# A nanobody against a bacterial alpha/beta hydrolase

The target was a bacterial alpha/beta hydrolase, possibly one domain of a larger protein. Its site was made mostly of surface loops, mixing charged and small polar residues with a few hydrophobic ones.

Target sequence: MKPINLVCFSHGKESGPWGTKIKHLASIAKRLGFNVMSPDYSSEMNPNERVKMLLAKKPQAINKLVLVGSSMGGYVSLVSSKELNPDGLFVLAPAVFLEGFEIQNPKPTAKIIEIVQGWNDVVVPTENVISYANENKITLHLVDSDHRLTSELKNIGDIFEVFLKNVLKIS

Starting nanobody (VHH): QVQLVESGGGLVQAGGSLRLSCAASGITFSFGVFAWYRQDPGKQRALVARILADGYTYYDDSVKGRFTISRDNAKNTVHLQMNSLKPEDTAVYYCNAEGASGFGEYWGQGTQVTVSS

Predicted complex (target, then binder):
Amino acid sequence: MKPINLVCFSHGKESGPWGTKIKHLASIAKRLGFNVMSPDYSSEMNPNERVKMLLAKKPQAINKLVLVGSSMGGYVSLVSSKELNPDGLFVLAPAVFLEGFEIQNPKPTAKIIEIVQGWNDVVVPTENVISYANENKITLHLVDSDHRLTSELKNIGDIFEVFLKNVLKIS
Amino acid sequence: QVQLVESGGGLVQAGGSLRLSCAASGITFSFGVFAWYRQDPGKQRALVARILADGYTYYDDSVKGRFTISRDNAKNTVHLQMNSLKPEDTAVYYCNAEGASGFGEYWGQGTQVTVSS
Repeated sequence: MKPINLVCFSHGKESGPWGTKIKHLASIAKRLGFNVMSPDYSSEMNPNERVKMLLAKKPQAINKLVLVGSSMGGYVSLVSSKELNPDGLFVLAPAVFLEGFEIQNPKPTAKIIEIVQGWNDVVVPTENVISYANENKITLHLVDSDHRLTSELKNIGDIFEVFLKNVLKIS
Repeated sequence: QVQLVESGGGLVQAGGSLRLSCAASGITFSFGVFAWYRQDPGKQRALVARILADGYTYYDDSVKGRFTISRDNAKNTVHLQMNSLKPEDTAVYYCNAEGASGFGEYWGQGTQVTVSS
């Protein structure tokens, strides 16, 4: 049976499926009536193979589907959105315009798309994400944090809550 | 200049145990990801176990419950405790490490594990 509303999380390269950021965001999603899932990608380090893994999972919801991804998981969510066509897409420090990723400028598909990026990110250069958001006309939240974003987790949670409420309002 | 050196391999009877170790030398940084792979002659290397920077572990189904991967971040070392060994576990075992986010991938030279029936 498909969940009524679903958030599917995609974790990054150096953390598992239920790390600190995902646990925090998942608790917010559950409070708002979303079911949550977080596939375990840790058997695979290739981003494009992770895209195939997500597409094979075929996350679906009766009402609202949301994809959330961090770093490499942001890339996975952005690329997968073309096929999955979610209602919402929320990505954290996504791997865009980054060496080692085949699709440098993934063209996402979702009704509402938002990015959170740290000013002090030395892993995914902030200018890459600014350029990406500008080119694709995506809402960008710049916060005073590094790549992990954990120092701003409460603020990001508040942003995510508003984002999910907006997704729920889509008719 | 970065080298990964495996040790602890050898010959063991089925049901026995071995502990593999992998030590990095020539480095000034910590690895974000360590893994053990194994390879039969003429085949591709297959992932056995992986341990992430946050301590999260992944195991191939064939070794779950029998093998335990662990790491010591201060020493840049990784270990594979192999219990209840089977003849099917016979292979060359390779240590693999990746630096944090885009800093190089490194492989050891391999250590032979032979499990006799």

Every structure and binding call here came from prediction, and none from measurement. Numbering runs sequentially along each chain, without an antibody scheme.

In the starting model, the binder's CDR2 lay across target residues Glu14 to Pro17 and Asp40 to Met45. In CDR3, binder Glu98 formed a salt bridge with target Lys13. Each mutant was compared with the parent sequence, meaning the best design up to that point.

## CDR3 and the edge of CDR2

Under A100P, interaction with the target was predicted to be favoured. In CDR3, binder Ala100 had only grazed target Glu14, and proline brushed both Glu14 and Val123. So little added contact explains little, but proline restricts the backbone and may have steadied the loop. The substitution was carried forward.

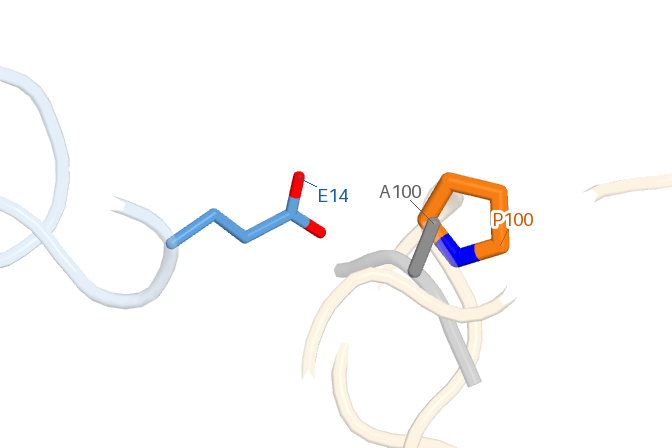
A100P beside target Glu14, with the old side chain gray, the new one orange and target residues blue. These views use one predicted model apiece and draw its polar contacts as dashes; the text goes by what most predictions agree on, which may be fewer bonds.

The modelled complex suggested that Y58S greatly loosened binding. Binder Tyr58, in CDR2, had rested against target Ser43, and with serine no reliable complex emerged. Serine keeps a hydroxyl but lacks the ring, so the broad aromatic surface was probably what mattered.

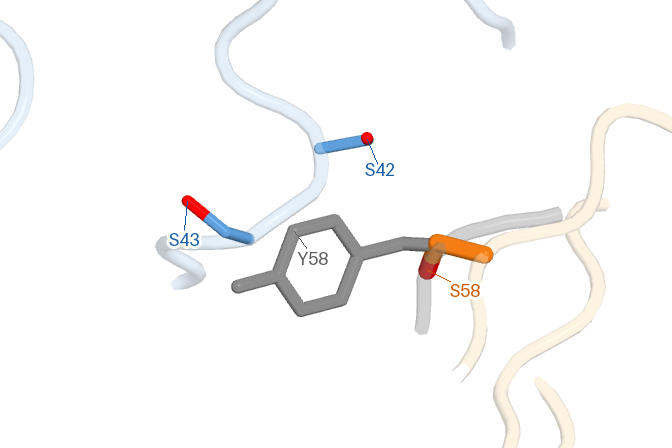
Y58S with target Ser42 and Ser43.

Predicted binding after R50K/L52K/F103I was sharply reduced, and the binder could not be placed with confidence. In CDR2, Arg50 had hydrogen-bonded to the backbone of target Ser42 and Ser43, while Leu52 lay against target Glu14 and Ser15. In CDR3, Phe103 had contacted target Leu98 and Phe101. With all three changed, the loss could not be assigned to one.

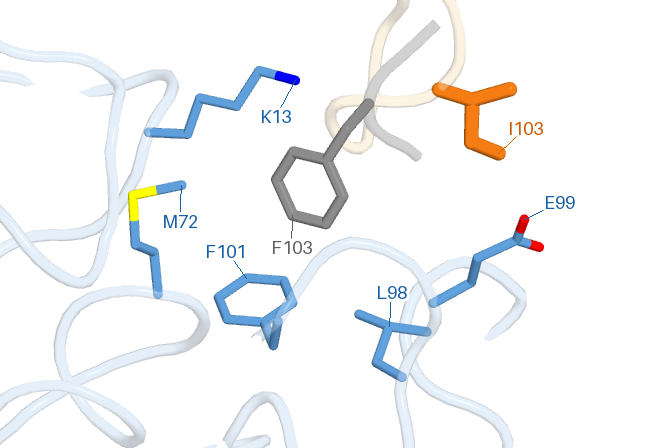
F103I, laid onto the earlier pose, with target Lys13, Met72, Leu98, Glu99 and Phe101.

With Y58R/G99A/F103Y, the binder was expected to bind far less tightly, and its pose became uncertain. This mutant replaced the ring against target Ser43 with a flexible cation, added a methyl where binder Gly99 skimmed target Lys13 and Glu14, and brought a hydroxyl toward target Leu98 and Phe101. Any of these could have contributed.

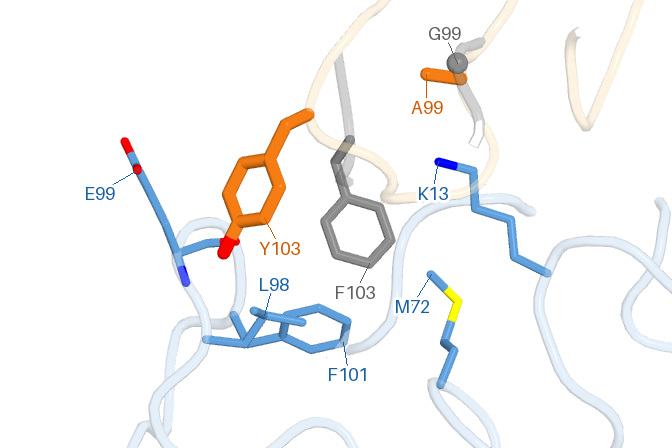
F103Y and G99A, laid onto the earlier pose, near target Lys13, Met72, Leu98 and Phe101.

The thing to know about G102F is that it strengthened the predicted interaction. Binder Gly102, in CDR3, had offered only a backbone hydrogen bond to target Lys13. Phenylalanine instead nestled against target Lys13, Met72, Leu98, Phe101 and Val123, while binder Ser101 gained backbone hydrogen bonds to target Lys13 and Glu14. Burying a ring in this largely hydrophobic patch probably drove the gain. G102F joined A100P in the parent sequence.

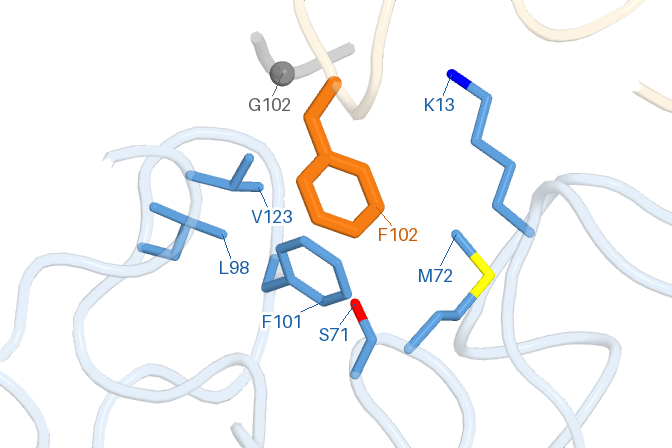
G102F among target Lys13, Ser71, Met72, Leu98, Phe101 and Val123.

## CDR2 and its neighbours on the target loops

In the V33D/L52N/S101R mutant, predicted recognition of the target was much poorer, with no dependable pose. Binder Val33, in CDR1, had touched target Lys13 and Met45, Leu52 had covered target Glu14 and Ser15, and Ser101 had met target Val123 besides making its backbone bonds. Turning two hydrophobic contacts polar may have been costly, though the bulky arginine could also have interfered.

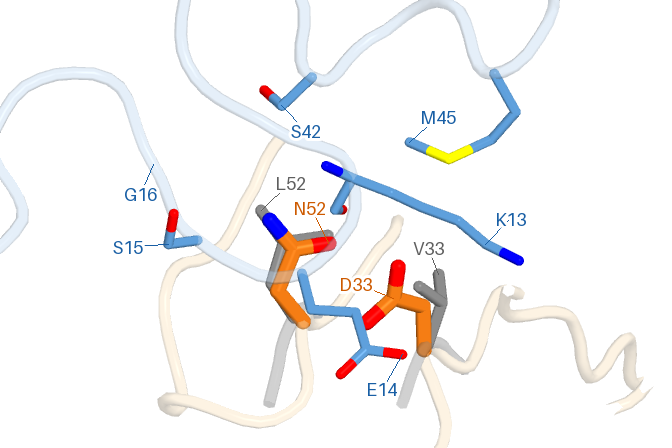
L52N and V33D, laid onto the earlier pose, near target Lys13, Glu14, Ser15 and Met45.

Under R50F/Y56L/S101H, the interaction was predicted to be strongly disfavoured, and the model settled on no clear arrangement. Binder Tyr56, in CDR2, had lain over target Gly16, Pro17, Asp40 and Ser42, hydrogen-bonding to Asp40. Neither leucine there nor phenylalanine in place of Arg50 could supply side-chain hydrogen bonds. That was a plausible cause, although the histidine's share remained unknown.

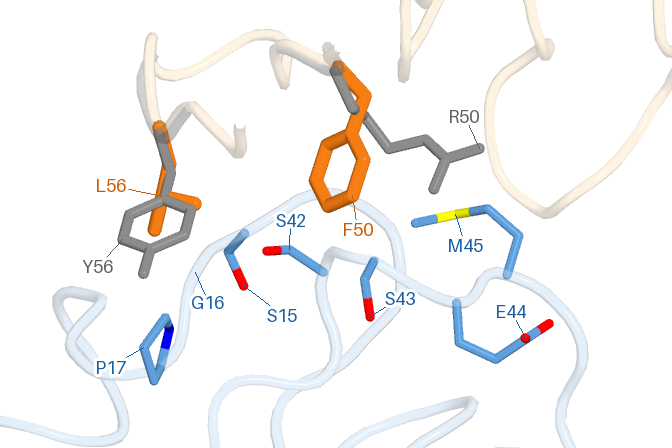
Y56L and R50F, laid onto the earlier pose, near target Gly16, Pro17, Ser42, Ser43 and Met45.

Modelling suggested that D54T loosened binding severely, leaving no trustworthy complex. Binder Asp54, in CDR2, had sat against target Ser15 and hydrogen-bonded to the backbone of Gly16. A carboxylate is a good acceptor for a backbone NH, and the neutral, branched threonine presumably could not reproduce that geometry.

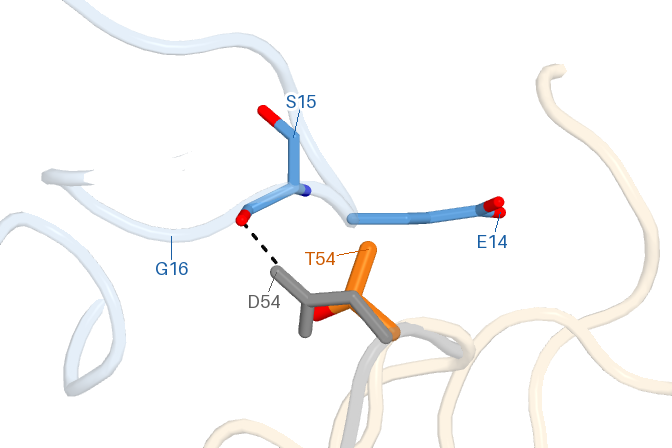
D54T with target Glu14, Ser15 and Gly16.

Predicted binding after R50Y fell steeply, and no convincing pose remained. Binder Arg50 had leaned on target Met45 while bonding to the backbone of Ser42 and Ser43. Its guanidinium can donate to several carbonyls at once, which tyrosine's single hydroxyl on a rigid ring probably could not match.

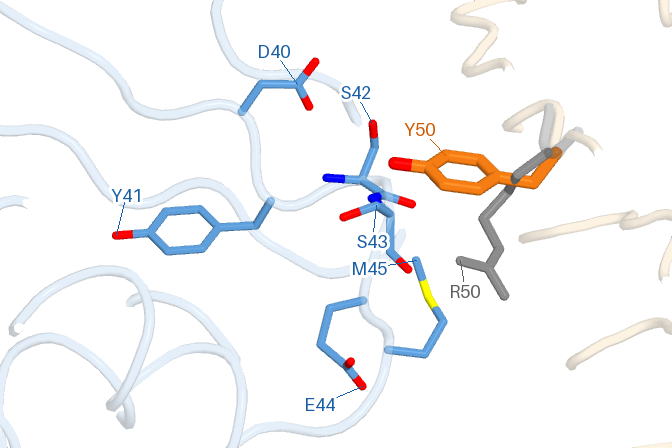
R50Y, laid onto the earlier pose, with target Asp40 through Met45.

With L52P, the binder was expected to bind much less tightly and could not be reliably positioned. Proline lacks the reach that let binder Leu52 cover target Glu14 and Ser15. It also removes a backbone NH and may have distorted CDR2.

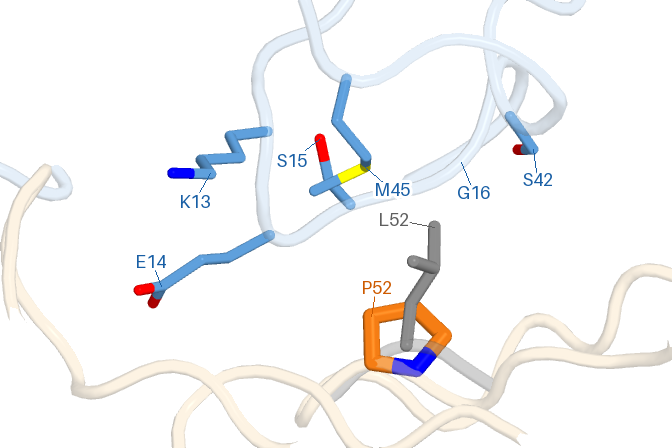
L52P near target Glu14, Ser15 and Ser42.

The point about Y56N is that it weakened the predicted interaction, though a pose survived. Asparagine at binder position 56 still touched target Gly16 and made a hydrogen bond to Ser42, but lost tyrosine's contact with Pro17 and its bond to Asp40. The new bond apparently could not make up for those losses.

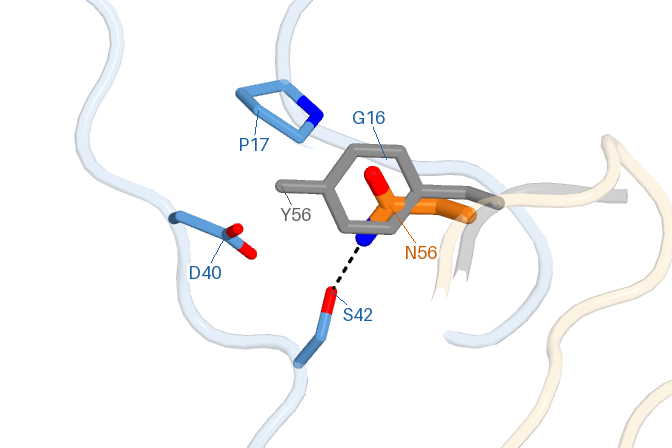
Y56N with target Gly16, Pro17, Asp40 and Ser42.

## CDR3 beside target Leu98 and Phe101

In the F103P mutant, predicted recognition was essentially intact. With Phe102 now in the hydrophobic patch, binder Phe103 had no consistent target contact, which probably made its ring dispensable. Proline touched target Glu99, binder Val33 reached target Glu14, and binder Gly99 gained a backbone bond to target Lys13, while Ser101 lost its bond to Glu14. Without a clear gain, the substitution was not kept.

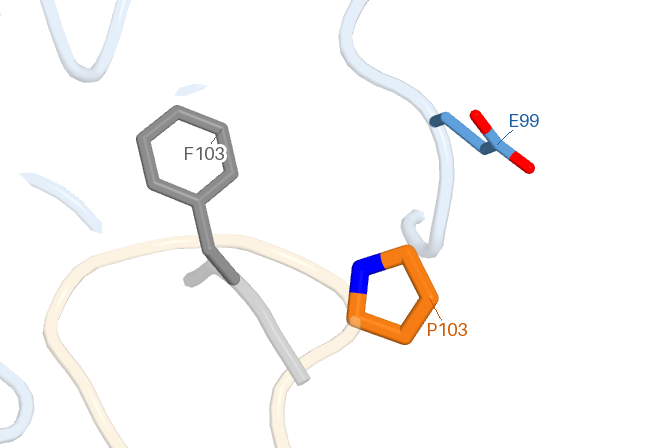
F103P beside target Glu99, with the old binder laid onto the new pose.

Under F102S, the interaction was predicted to be disfavoured. Serine at binder position 102 hydrogen-bonded to the backbone of target Glu99 but gave up the ring's packing in the patch. The accompanying shifts, Val33 reaching target Glu14 and Ser101 losing its bond there, had also occurred harmlessly with F103P. The missing ring was therefore the likelier cause.

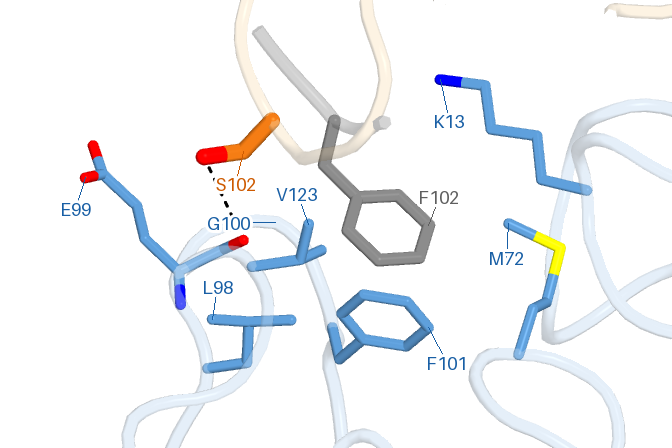
F102S near target Lys13, Met72, Leu98, Glu99, Phe101 and Val123.

## The CDR2 face

The model suggested that R50K loosened binding drastically, yielding no credible complex. Lysine preserved the charge of binder Arg50, so charge alone seemed insufficient. As with tyrosine, it probably could not span the backbone of target Ser42 and Ser43 as the forked guanidinium had. This substitution could by itself have accounted for the R50K/L52K/F103I result.

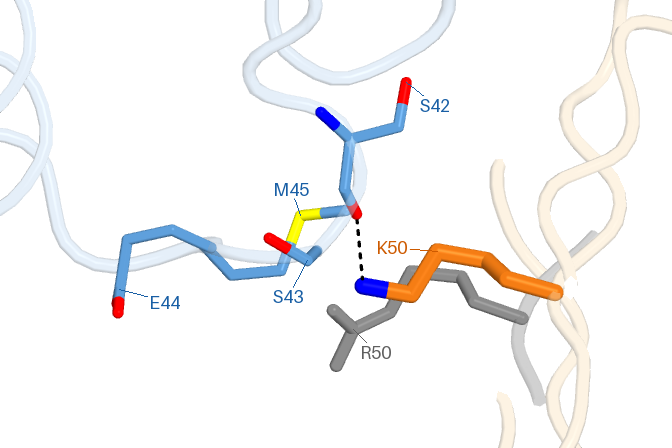
R50K with target Ser42, Ser43, Glu44 and Met45.

Predicted binding after Y56H/Y58W/S101K was improved. Binder His56 kept contact with target Gly16, Pro17 and Asp40, and hydrogen-bonded to both Asp40 and Ser42, combining features of tyrosine and asparagine. Trp58 held a ring against target Ser43, though it lacked a contact that Tyr58 made with Ser42 in this parent, and binder Leu52 now touched Ser42. Lys101 retained the backbone bond to target Lys13 but lost the Glu14 bond and the Val123 contact. No substitution could be credited alone, and all three were carried forward.

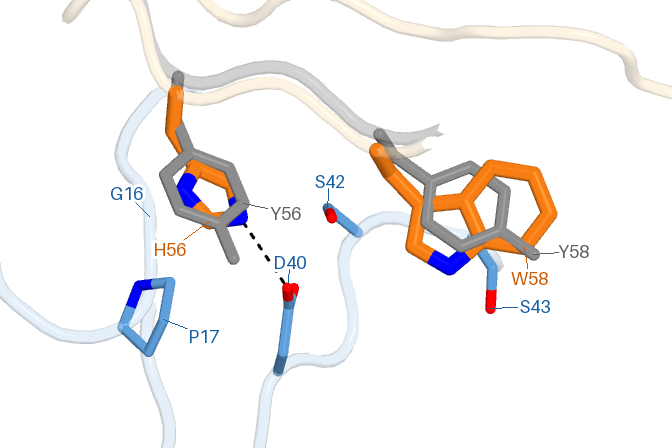
Y56H and Y58W with target Gly16, Pro17, Asp40, Ser42 and Ser43.

With L52F, the binder was expected to bind less tightly. Phenylalanine kept leucine's contacts with target Glu14, Ser15 and Ser42 and added Lys13, while binder Trp58 reached Ser42. However, binder Val33 lost target Lys13, binder Ala53 lost target Glu14, and binder Asp54 lost its backbone-to-backbone bond with Glu14. The larger ring seemed to have pushed its neighbours off the target, and Leu52 was retained.

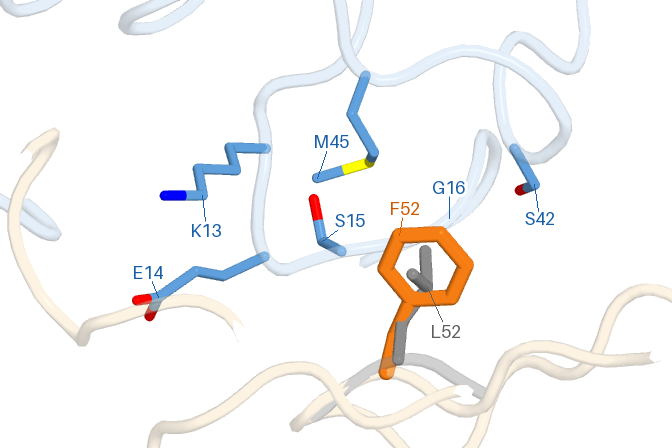
L52F near target Lys13, Glu14, Ser15 and Ser42.

## The interface as a whole

The best design carried Y56H/Y58W/A100P/S101K/G102F. It was predicted to bind far better than the starting nanobody, with a confidently modelled interface.

Final sequence: QVQLVESGGGLVQAGGSLRLSCAASGITFSFGVFAWYRQDPGKQRALVARILADGHTWYDDSVKGRFTISRDNAKNTVHLQMNSLKPEDTAVYYCNAEGPKFFGEYWGQGTQVTVSS

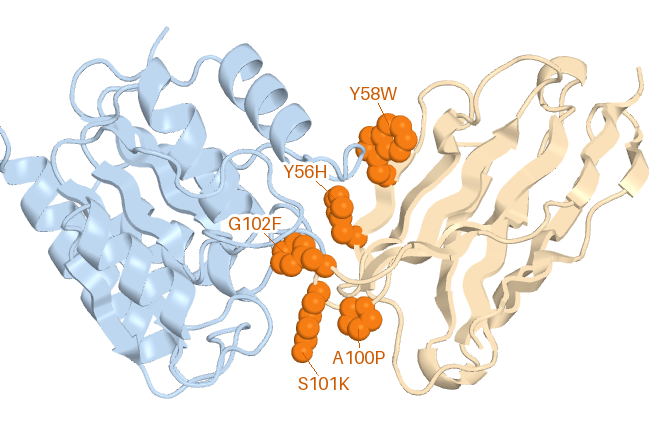
The final complex, with the target pale blue, the binder pale orange and side chains that differ from the start as orange spheres.

The predictions favoured a CDR2 fitted closely to the target's loop backbone: Arg50 bonding to target Ser42 and Ser43, Asp54 bonding to target Gly16, and a medium-sized hydrophobic Leu52 over target Glu14 and Ser15. Binder position 56 did best with a polar ring reaching target Asp40, and position 58 with a large aromatic against target Ser43.

In CDR3, the models favoured proline at 100 and phenylalanine at 102, the latter filling the patch formed by target Met72, Leu98, Phe101 and Val123. The salt bridge from binder Glu98 to target Lys13 was present in the final design but was never tested. Binder position 101 held on through its backbone, and position 103 tolerated proline once Phe102 was in place.

The predictions argued against replacing binder Arg50, even with lysine, against threonine at 54, against proline or extra bulk at 52, and against trading the rings at 56, 58 or 102 for small polar side chains.